The binder covered a largely helical surface of a Sphingomonas helix-turn-helix transcriptional regulator: a hydrophobic patch bordered by acidic residues and by the target's C-terminal segment.

Target: MTAMPSPDTIRERIKFLAAQRGTTLLDLSKRIGRNEAYLQQFIERGSPRRLREDDRLHLAMALDVDERLLGARDPWSPIDASAEVQLALI

Starting minibinder, 78 residues: MSLREAFLIFIKALKKEYGDDSVDKVAKLSDEELRKLLREVGAKESPALAKLSDEQVRQIRRMGLIVAFLKRQARAAA

Predicted starting complex, target first:
Amino acid sequence: MTAMPSPDTIRERIKFLAAQRGTTLLDLSKRIGRNEAYLQQFIERGSPRRLREDDRLHLAMALDVDERLLGARDPWSPIDASAEVQLALI
Amino acid sequence: MSLREAFLIFIKALKKEYGDDSVDKVAKLSDEELRKLLREVGAKESPALAKLSDEQVRQIRRMGLIVAFLKRQARAAA
């Protein structure tokens, strides 16, 4: 299924992916440069309704998943990111 | 000219002016601010930078965000 997921689907995916990787919403929030309660508010309180584009990108990188799983139309994926890293390190 | 080449030309020019923080600066710019800066750098380095589409400008900013995150991650791992 390639349809864009709802915000609630994205919230469930984030919880699943975090558990699968042995990390927490608190740690993920800090890794993406936000306050430690940020992802908990998004997931449990529904605020914001949708993640900002910047946060979604950094979260996909932190979880090492394709950004489309988090609702992106502009896919970042781990395969593509290695090329950008090489370019930036030069 | 590819988008990667455009990013490298742009960042190289900015590193000359702003030092190692140039990537972080790109990541914090709005698309409008980034387009203005791309026009300024394009006038000196490569006219192609001034002609990028709105989508290409957005992708340049996203490349900056990717690099900024990876630099932060690498620093934390050290």

Binder helix 5 supplied most of the interface. Its L65, I66, F69 and L70 covered the patch around target L57, H58 and M61, while R58, R61 and R62 formed salt bridges along the acidic rim of E53, D54, E67 and D74. Each variant was made from the template, meaning the best design at that point. All structures and binding effects here were computed, and however reasonable they look, none was measured.

## Variant 1: L65F, V67L, Q73K

Together, L65F, V67L and Q73K were predicted to weaken binding. L65 had rested on target D54 and L57, V67 had touched A88, and Q73 had grazed R31. The variant could not be placed reliably on the target. The larger side chains may have crowded the interface, though their effects were not separated.

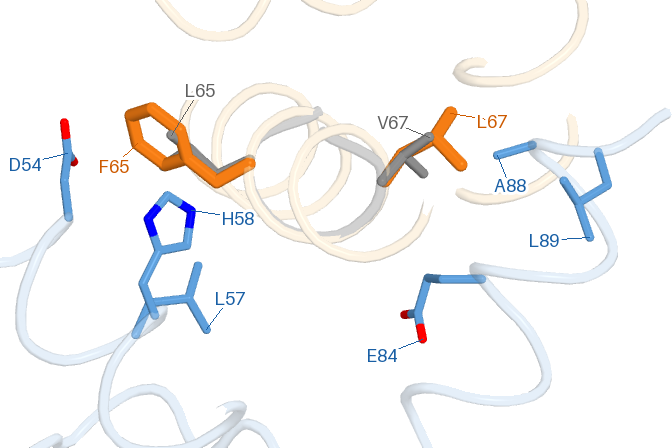
L65F and V67L overlaid on the template pose near target D54, L57 and A88, with old side chains gray, new ones orange and target residues blue. Only one of the repeated predictions is pictured each time, with dashes for its possible hydrogen bonds; the text follows the consensus of the predictions, so the two can differ.

## Variant 2: L8K, I66M, F69V

L8K, I66M and F69V brought a large predicted loss. L8 had contacted target L87, I66 had lain against L57, M61 and W76, and F69 had covered H58, M61 and A62. No dependable pose emerged. Shrinking the ring to valine plausibly uncovered part of the patch, but the other substitutions could have contributed.

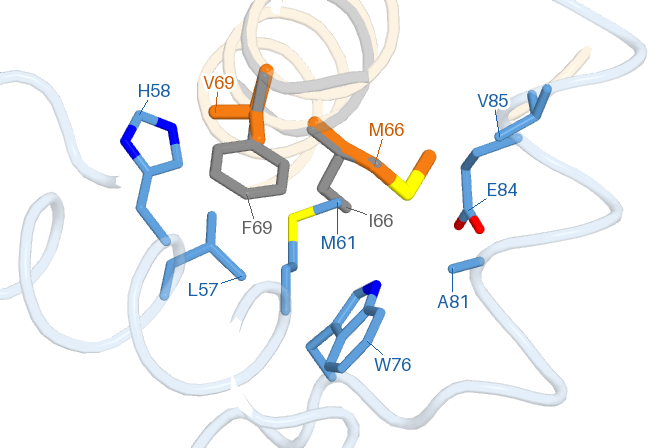
I66M and F69V on the template pose, with target L57, H58, M61 and W76.

## Variant 3: L8W, R72Q, Q73L

Combining L8W, R72Q and Q73L was predicted to diminish binding sharply. R72 and Q73 had only brushed the target around R31, while L8 had packed against L87. Tryptophan's bulk or the loss of polar groups might have been responsible, but the modelled complex was too uncertain to tell.

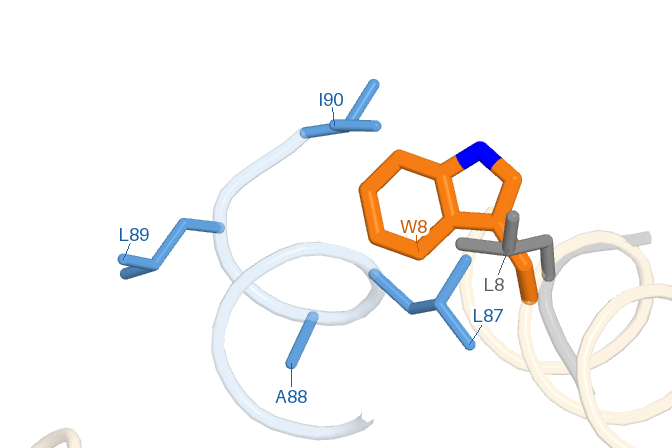
L8W on the template pose, beside target L87, A88, L89 and I90.

## Variant 4: R58M, V67S, F69W

R58M, V67S and F69W also gave a large predicted loss. Methionine could not keep R58's salt bridges to target E53 and D74, serine offered A88 less nonpolar surface, and tryptophan needed more room over H58 and M61. Any of these could explain why the binder found no clear position.

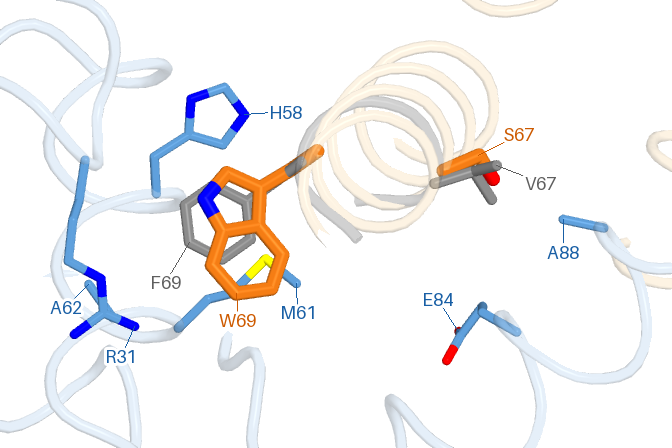
F69W and V67S on the template pose, near target H58, M61, A62 and A88.

## Variant 5: I66R

I66R alone was predicted to strengthen binding. Arginine kept isoleucine's packing against target L57, M61 and W76, and also reached E84, lying against it and forming a salt bridge. Its aliphatic stem apparently served the hydrophobic patch while its charged tip found a partner beyond. This variant became the template.

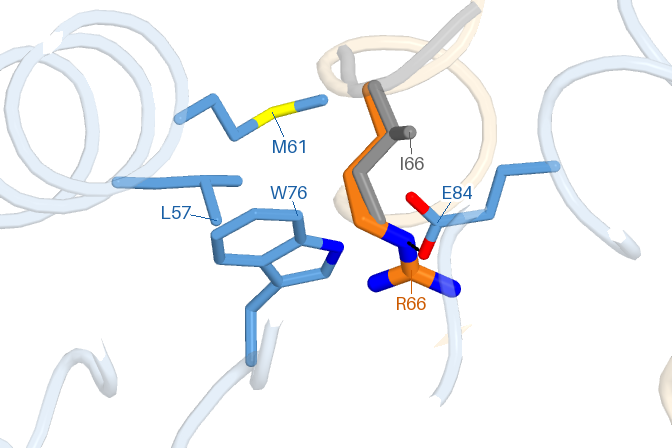
I66R among target L57, M61, W76 and E84.

## Variant 6: R62M

R62M was predicted to weaken binding severely. R62 had bridged target E53 and E67, despite sitting near the positive R56, and methionine left the binding mode unresolved. The salt bridges were probably worth much more than any relief from charge repulsion.

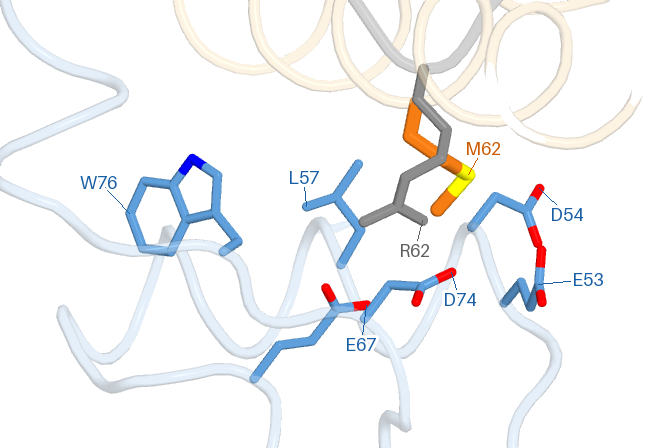
R62M with target E53, L57, E67 and D74.

## Variant 7: F7M, V67L, R72P

A large predicted loss followed F7M, V67L and R72P. In the template, F7 and V67 had touched target L87 and A88, and R72 had hydrogen-bonded to the backbone of R31. No trustworthy pose remained. Proline was a natural suspect, since it cannot donate that bond and tends to disrupt helices, but it was not tested alone.

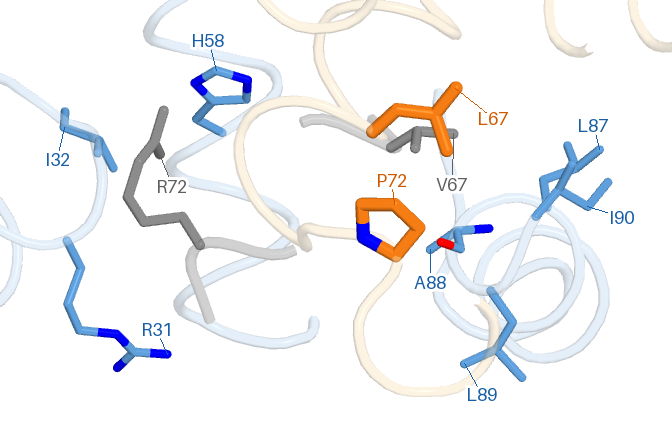
V67L and R72P on the template pose, near target R31, I32 and A88.

## Variant 8: R58K

R58K was predicted to diminish binding. Arginine had paired with target E53 and D74, whereas lysine held no lasting contact. Positive charge alone seemed insufficient, perhaps because this site needed the reach and forked hydrogen bonding of a guanidinium group.

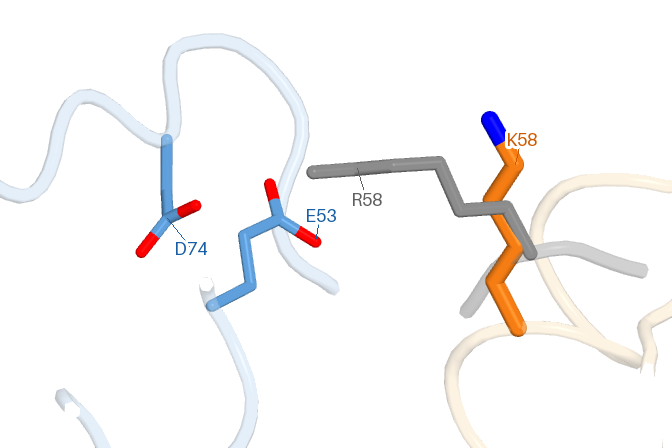
R58K beside target E53 and D74.

## Variant 9: F69I

F69I produced a large predicted loss. The ring had spread across target H58, M61 and A62, and with isoleucine the binder could not be docked convincingly. Both residues are hydrophobic, so shape probably mattered: a short, branched side chain is a poor replacement for a flat aromatic face.

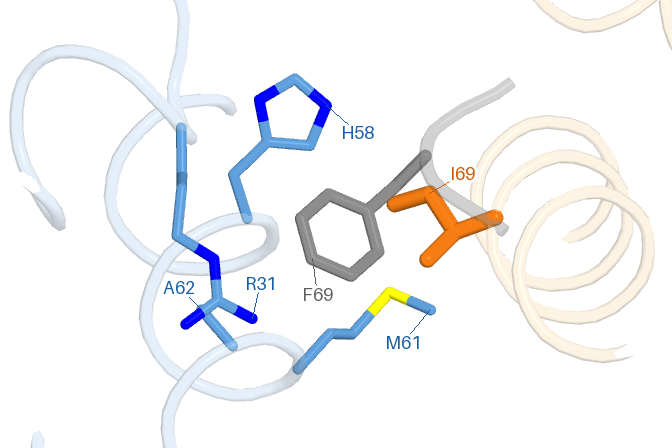
F69I with target R31, H58, M61 and A62.

## Variant 10: L65R, F69Y, L70K, Q73L

L65R, F69Y, L70K and Q73L were together predicted to weaken binding greatly. L65, F69 and L70 had covered nonpolar surface including target L57, M61 and V85, and Q73 had hydrogen-bonded to R31. The new pose was uncertain, but bringing charges and a hydroxyl into the patch likely carried a heavy desolvation cost.

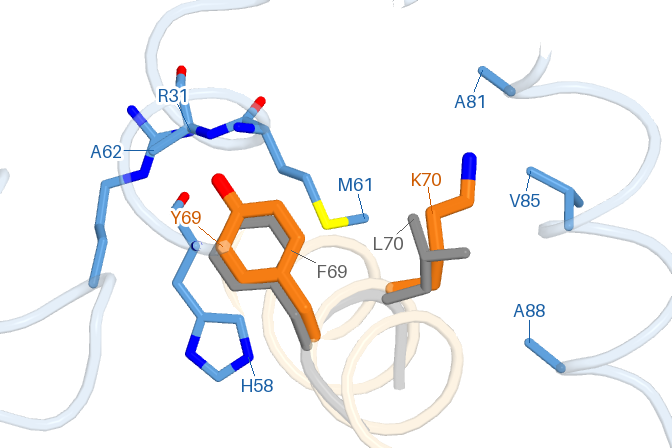
F69Y and L70K on the template pose, with target H58, M61, V85 and A88.

## Variant 11: R39K, S46V, R66I

R39K and S46V, combined with the reversion R66I, led to a large predicted loss. Neither R39 in helix 3 nor S46 in a loop had held a target contact, while R66 had bridged to target E84. That made the reversion the likeliest cause, although there was no reliable pose to inspect.

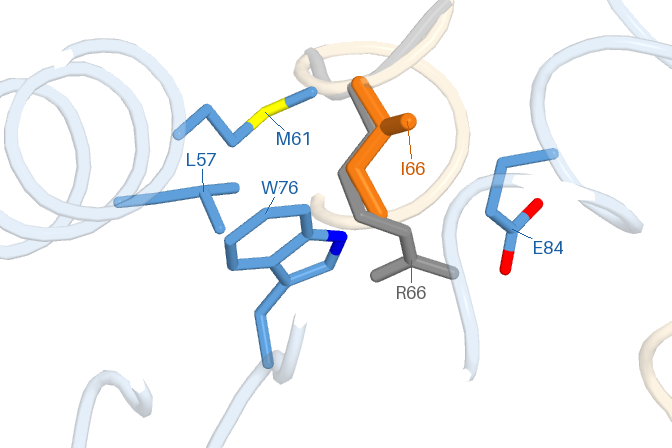
R66I among target L57, M61, W76 and E84.

## Variant 12: A68K

A68K was predicted to boost binding. Neither residue at this helix 5 position engaged the target consistently, although binder R4 gained a hydrogen bond to target Q86. Any benefit was presumably indirect, as the local contacts did not explain it. K68 was carried forward.

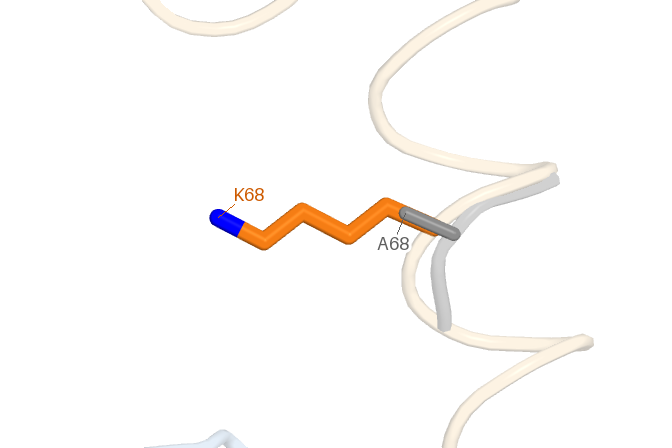
A68K, with no target residue near enough to draw.

## Variant 13: E32R, A48E, A76L

E32R, A48E and A76L yielded a predicted gain. Leucine reached target R31, which A76 had not, while positions 32 and 48, in helices 3 and 4, stayed out of contact. The pose shifted, bringing binder R4, V67 and R72 against target E84, L89 and I32, respectively. Helix 1 gave up its bond to Q86 and its packing on L87 and I90. The longer footprint of helix 5 may have helped, but A76L was not isolated. All three substitutions entered the template.

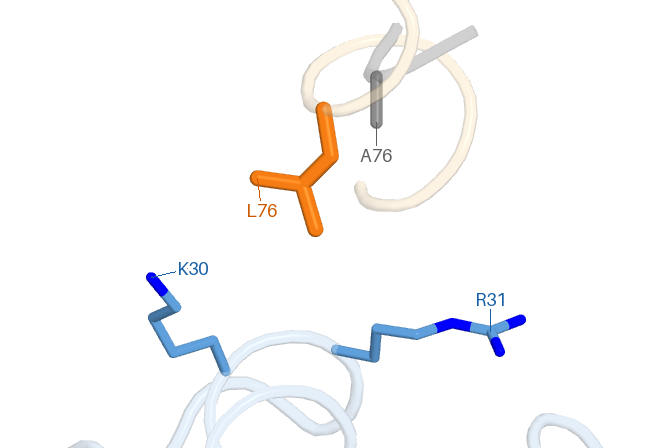
A76L beside target K30 and R31.

## Variant 14: R66L

R66L was predicted to diminish binding drastically. In the shifted template, R66 had lain against target M61 and W76 without its E84 salt bridge, yet leucine still gave no well-defined complex. That bridge therefore seemed an incomplete explanation for the preference for arginine, whose length and flexibility may also have counted.

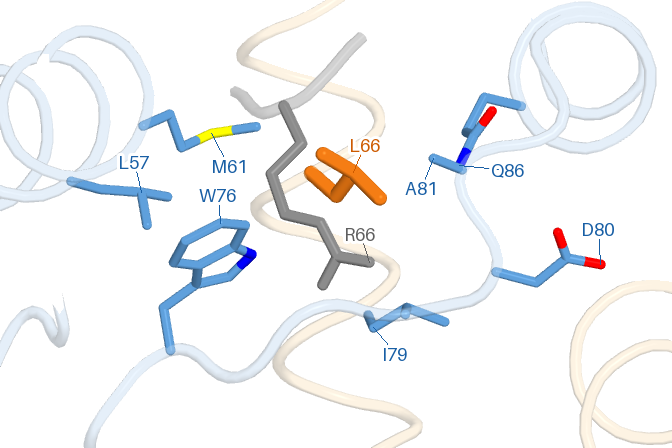
R66L near target L57, M61, W76 and D80.

## Variant 15: A6F, F7R, K28R, D31L

A6F, F7R, K28R and D31L were jointly predicted to strengthen binding. F7 had only skimmed target A88, but R7 packed against E84 and formed a salt bridge with it. Binder I11 also settled onto E84, L87 and A88, while R4 lost its packing on E84 and V67 its contact with L89. Positions 6, 28 and 31 made no persistent contact. Better seating of helix 1 plausibly explained the gain, though no substitution could be credited alone. All four were kept.

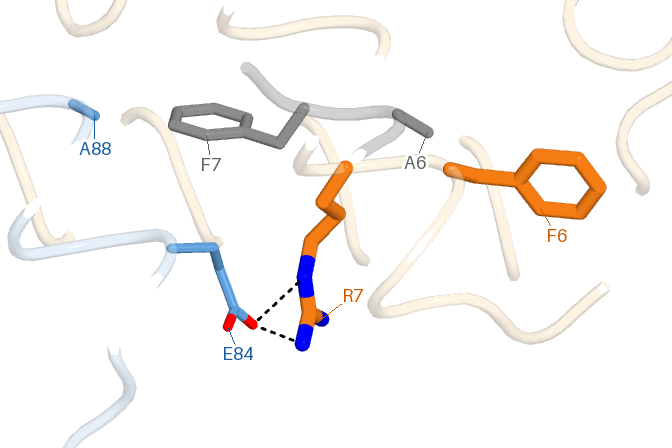
F7R and A6F with target E84 and A88.

## Variant 16: R7F, L8R, R28K, R66I

With R7F, L8R, R28K and R66I came a predicted loss. F7 gave up the salt bridge to target E84, and R8 traded leucine's packing on E84 for a hydrogen bond to the L87 backbone. I66 kept M61 and V85 but lost L57, W76 and arginine's bond to the D80 backbone. Position 28 remained out of contact. The pose moved, and binder R4 and I11 also let go of E84, suggesting that both interface helices had loosened.

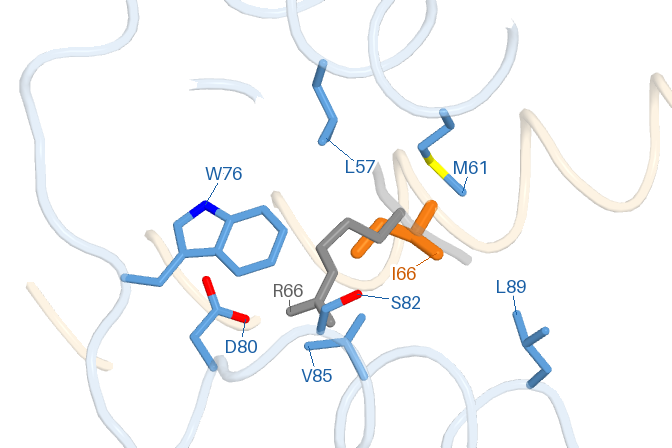
R66I with target L57, M61, W76, D80 and V85.

## Variant 17: I9E

I9E was predicted to weaken binding severely. Neither side chain held a target contact, yet binder R4 lost its salt bridge to target E84, and R7 no longer packed there. Isoleucine may have supported helix 1 within the binder's own fold, a role poorly suited to a carboxylate.

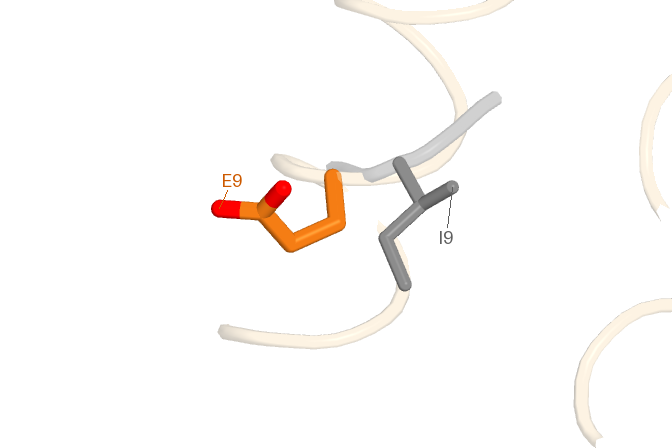
I9E, with no target residue within drawing distance.

## Variant 18: R72V

R72V resulted in a large predicted loss. Arginine had stretched along target R31, I32 and G33, whereas valine merely grazed K30 and R31. Binder R58 gained packing on D74, but R4, L8 and I11 lost contacts with E84. Valine's short reach and low helix propensity may have unsettled the wider interface.

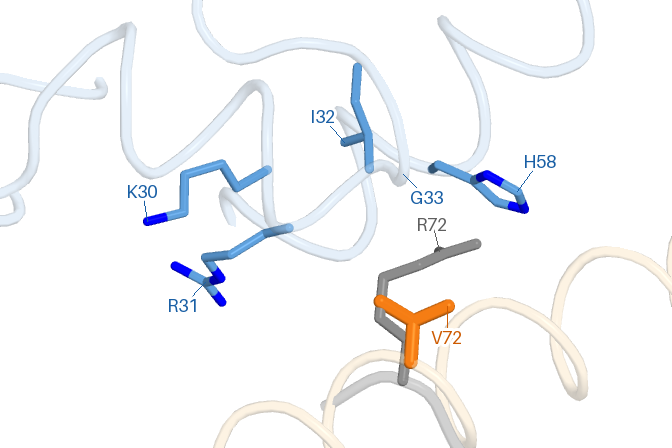
R72V beside target K30, R31, I32 and G33.

## Variant 19: R66I

On its own, R66I was predicted to diminish binding greatly. Isoleucine still packed against target L57, M61 and W76 and now touched E84, but lost V85 and the hydrogen bond to the D80 backbone. Binder R4, R7 and L8 also lost interactions with E84. Arginine may have helped hold the target's C-terminal segment where helix 1 could meet it.

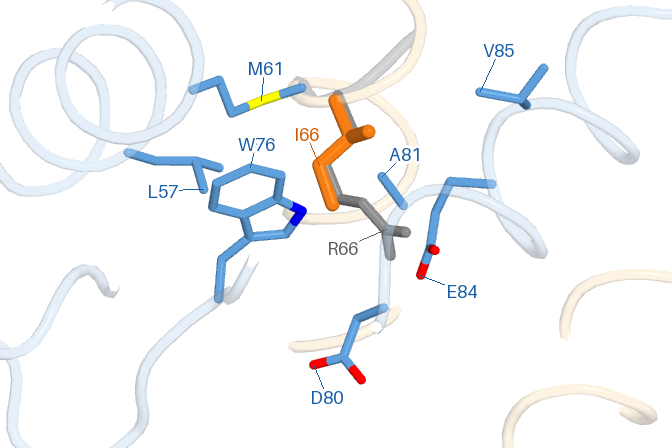
R66I among target L57, M61, W76, D80, E84 and V85.

## The resulting design

Variant 15 was the best overall, with a confidently modelled interface and a large predicted gain over the start. It carried A6F, F7R, K28R, D31L, E32R, A48E, I66R, A68K and A76L.

Final sequence: MSLREFRLIFIKALKKEYGDDSVDKVARLSLRELRKLLREVGAKESPELAKLSDEQVRQIRRMGLRVKFLKRQARLAA

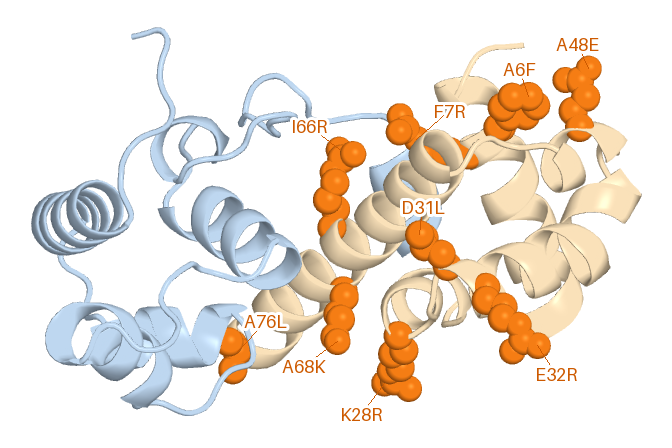
The whole final complex, with the target pale blue, the binder pale orange and side chains that differ from the start as orange spheres.

## What this target wants from a binder

The predictions favored a helix 5 with leucines at 65 and 70 and phenylalanine at 69 over target L57, H58 and M61, flanked by arginines at 58, 61 and 62 along the acidic rim. At 66 they preferred arginine, which combined nonpolar packing with polar reach, to isoleucine or leucine. Binder R72, Q73 and L76 extended the interface around target R31. On helix 1, R4 and R7 paired with target E84, while L8 and I11 packed against the C-terminal segment. Single substitutions supported the choices at 58, 62, 66, 69 and 72; the others rested on modelled contacts or grouped changes.

The predictions argued against shortening or neutralizing the tested interface arginines, replacing the ring at 69 with a branched side chain, and, less certainly, putting charges at 65 and 70. They also favored keeping isoleucine over an acidic residue at 9, even though that position made no direct contact with the target.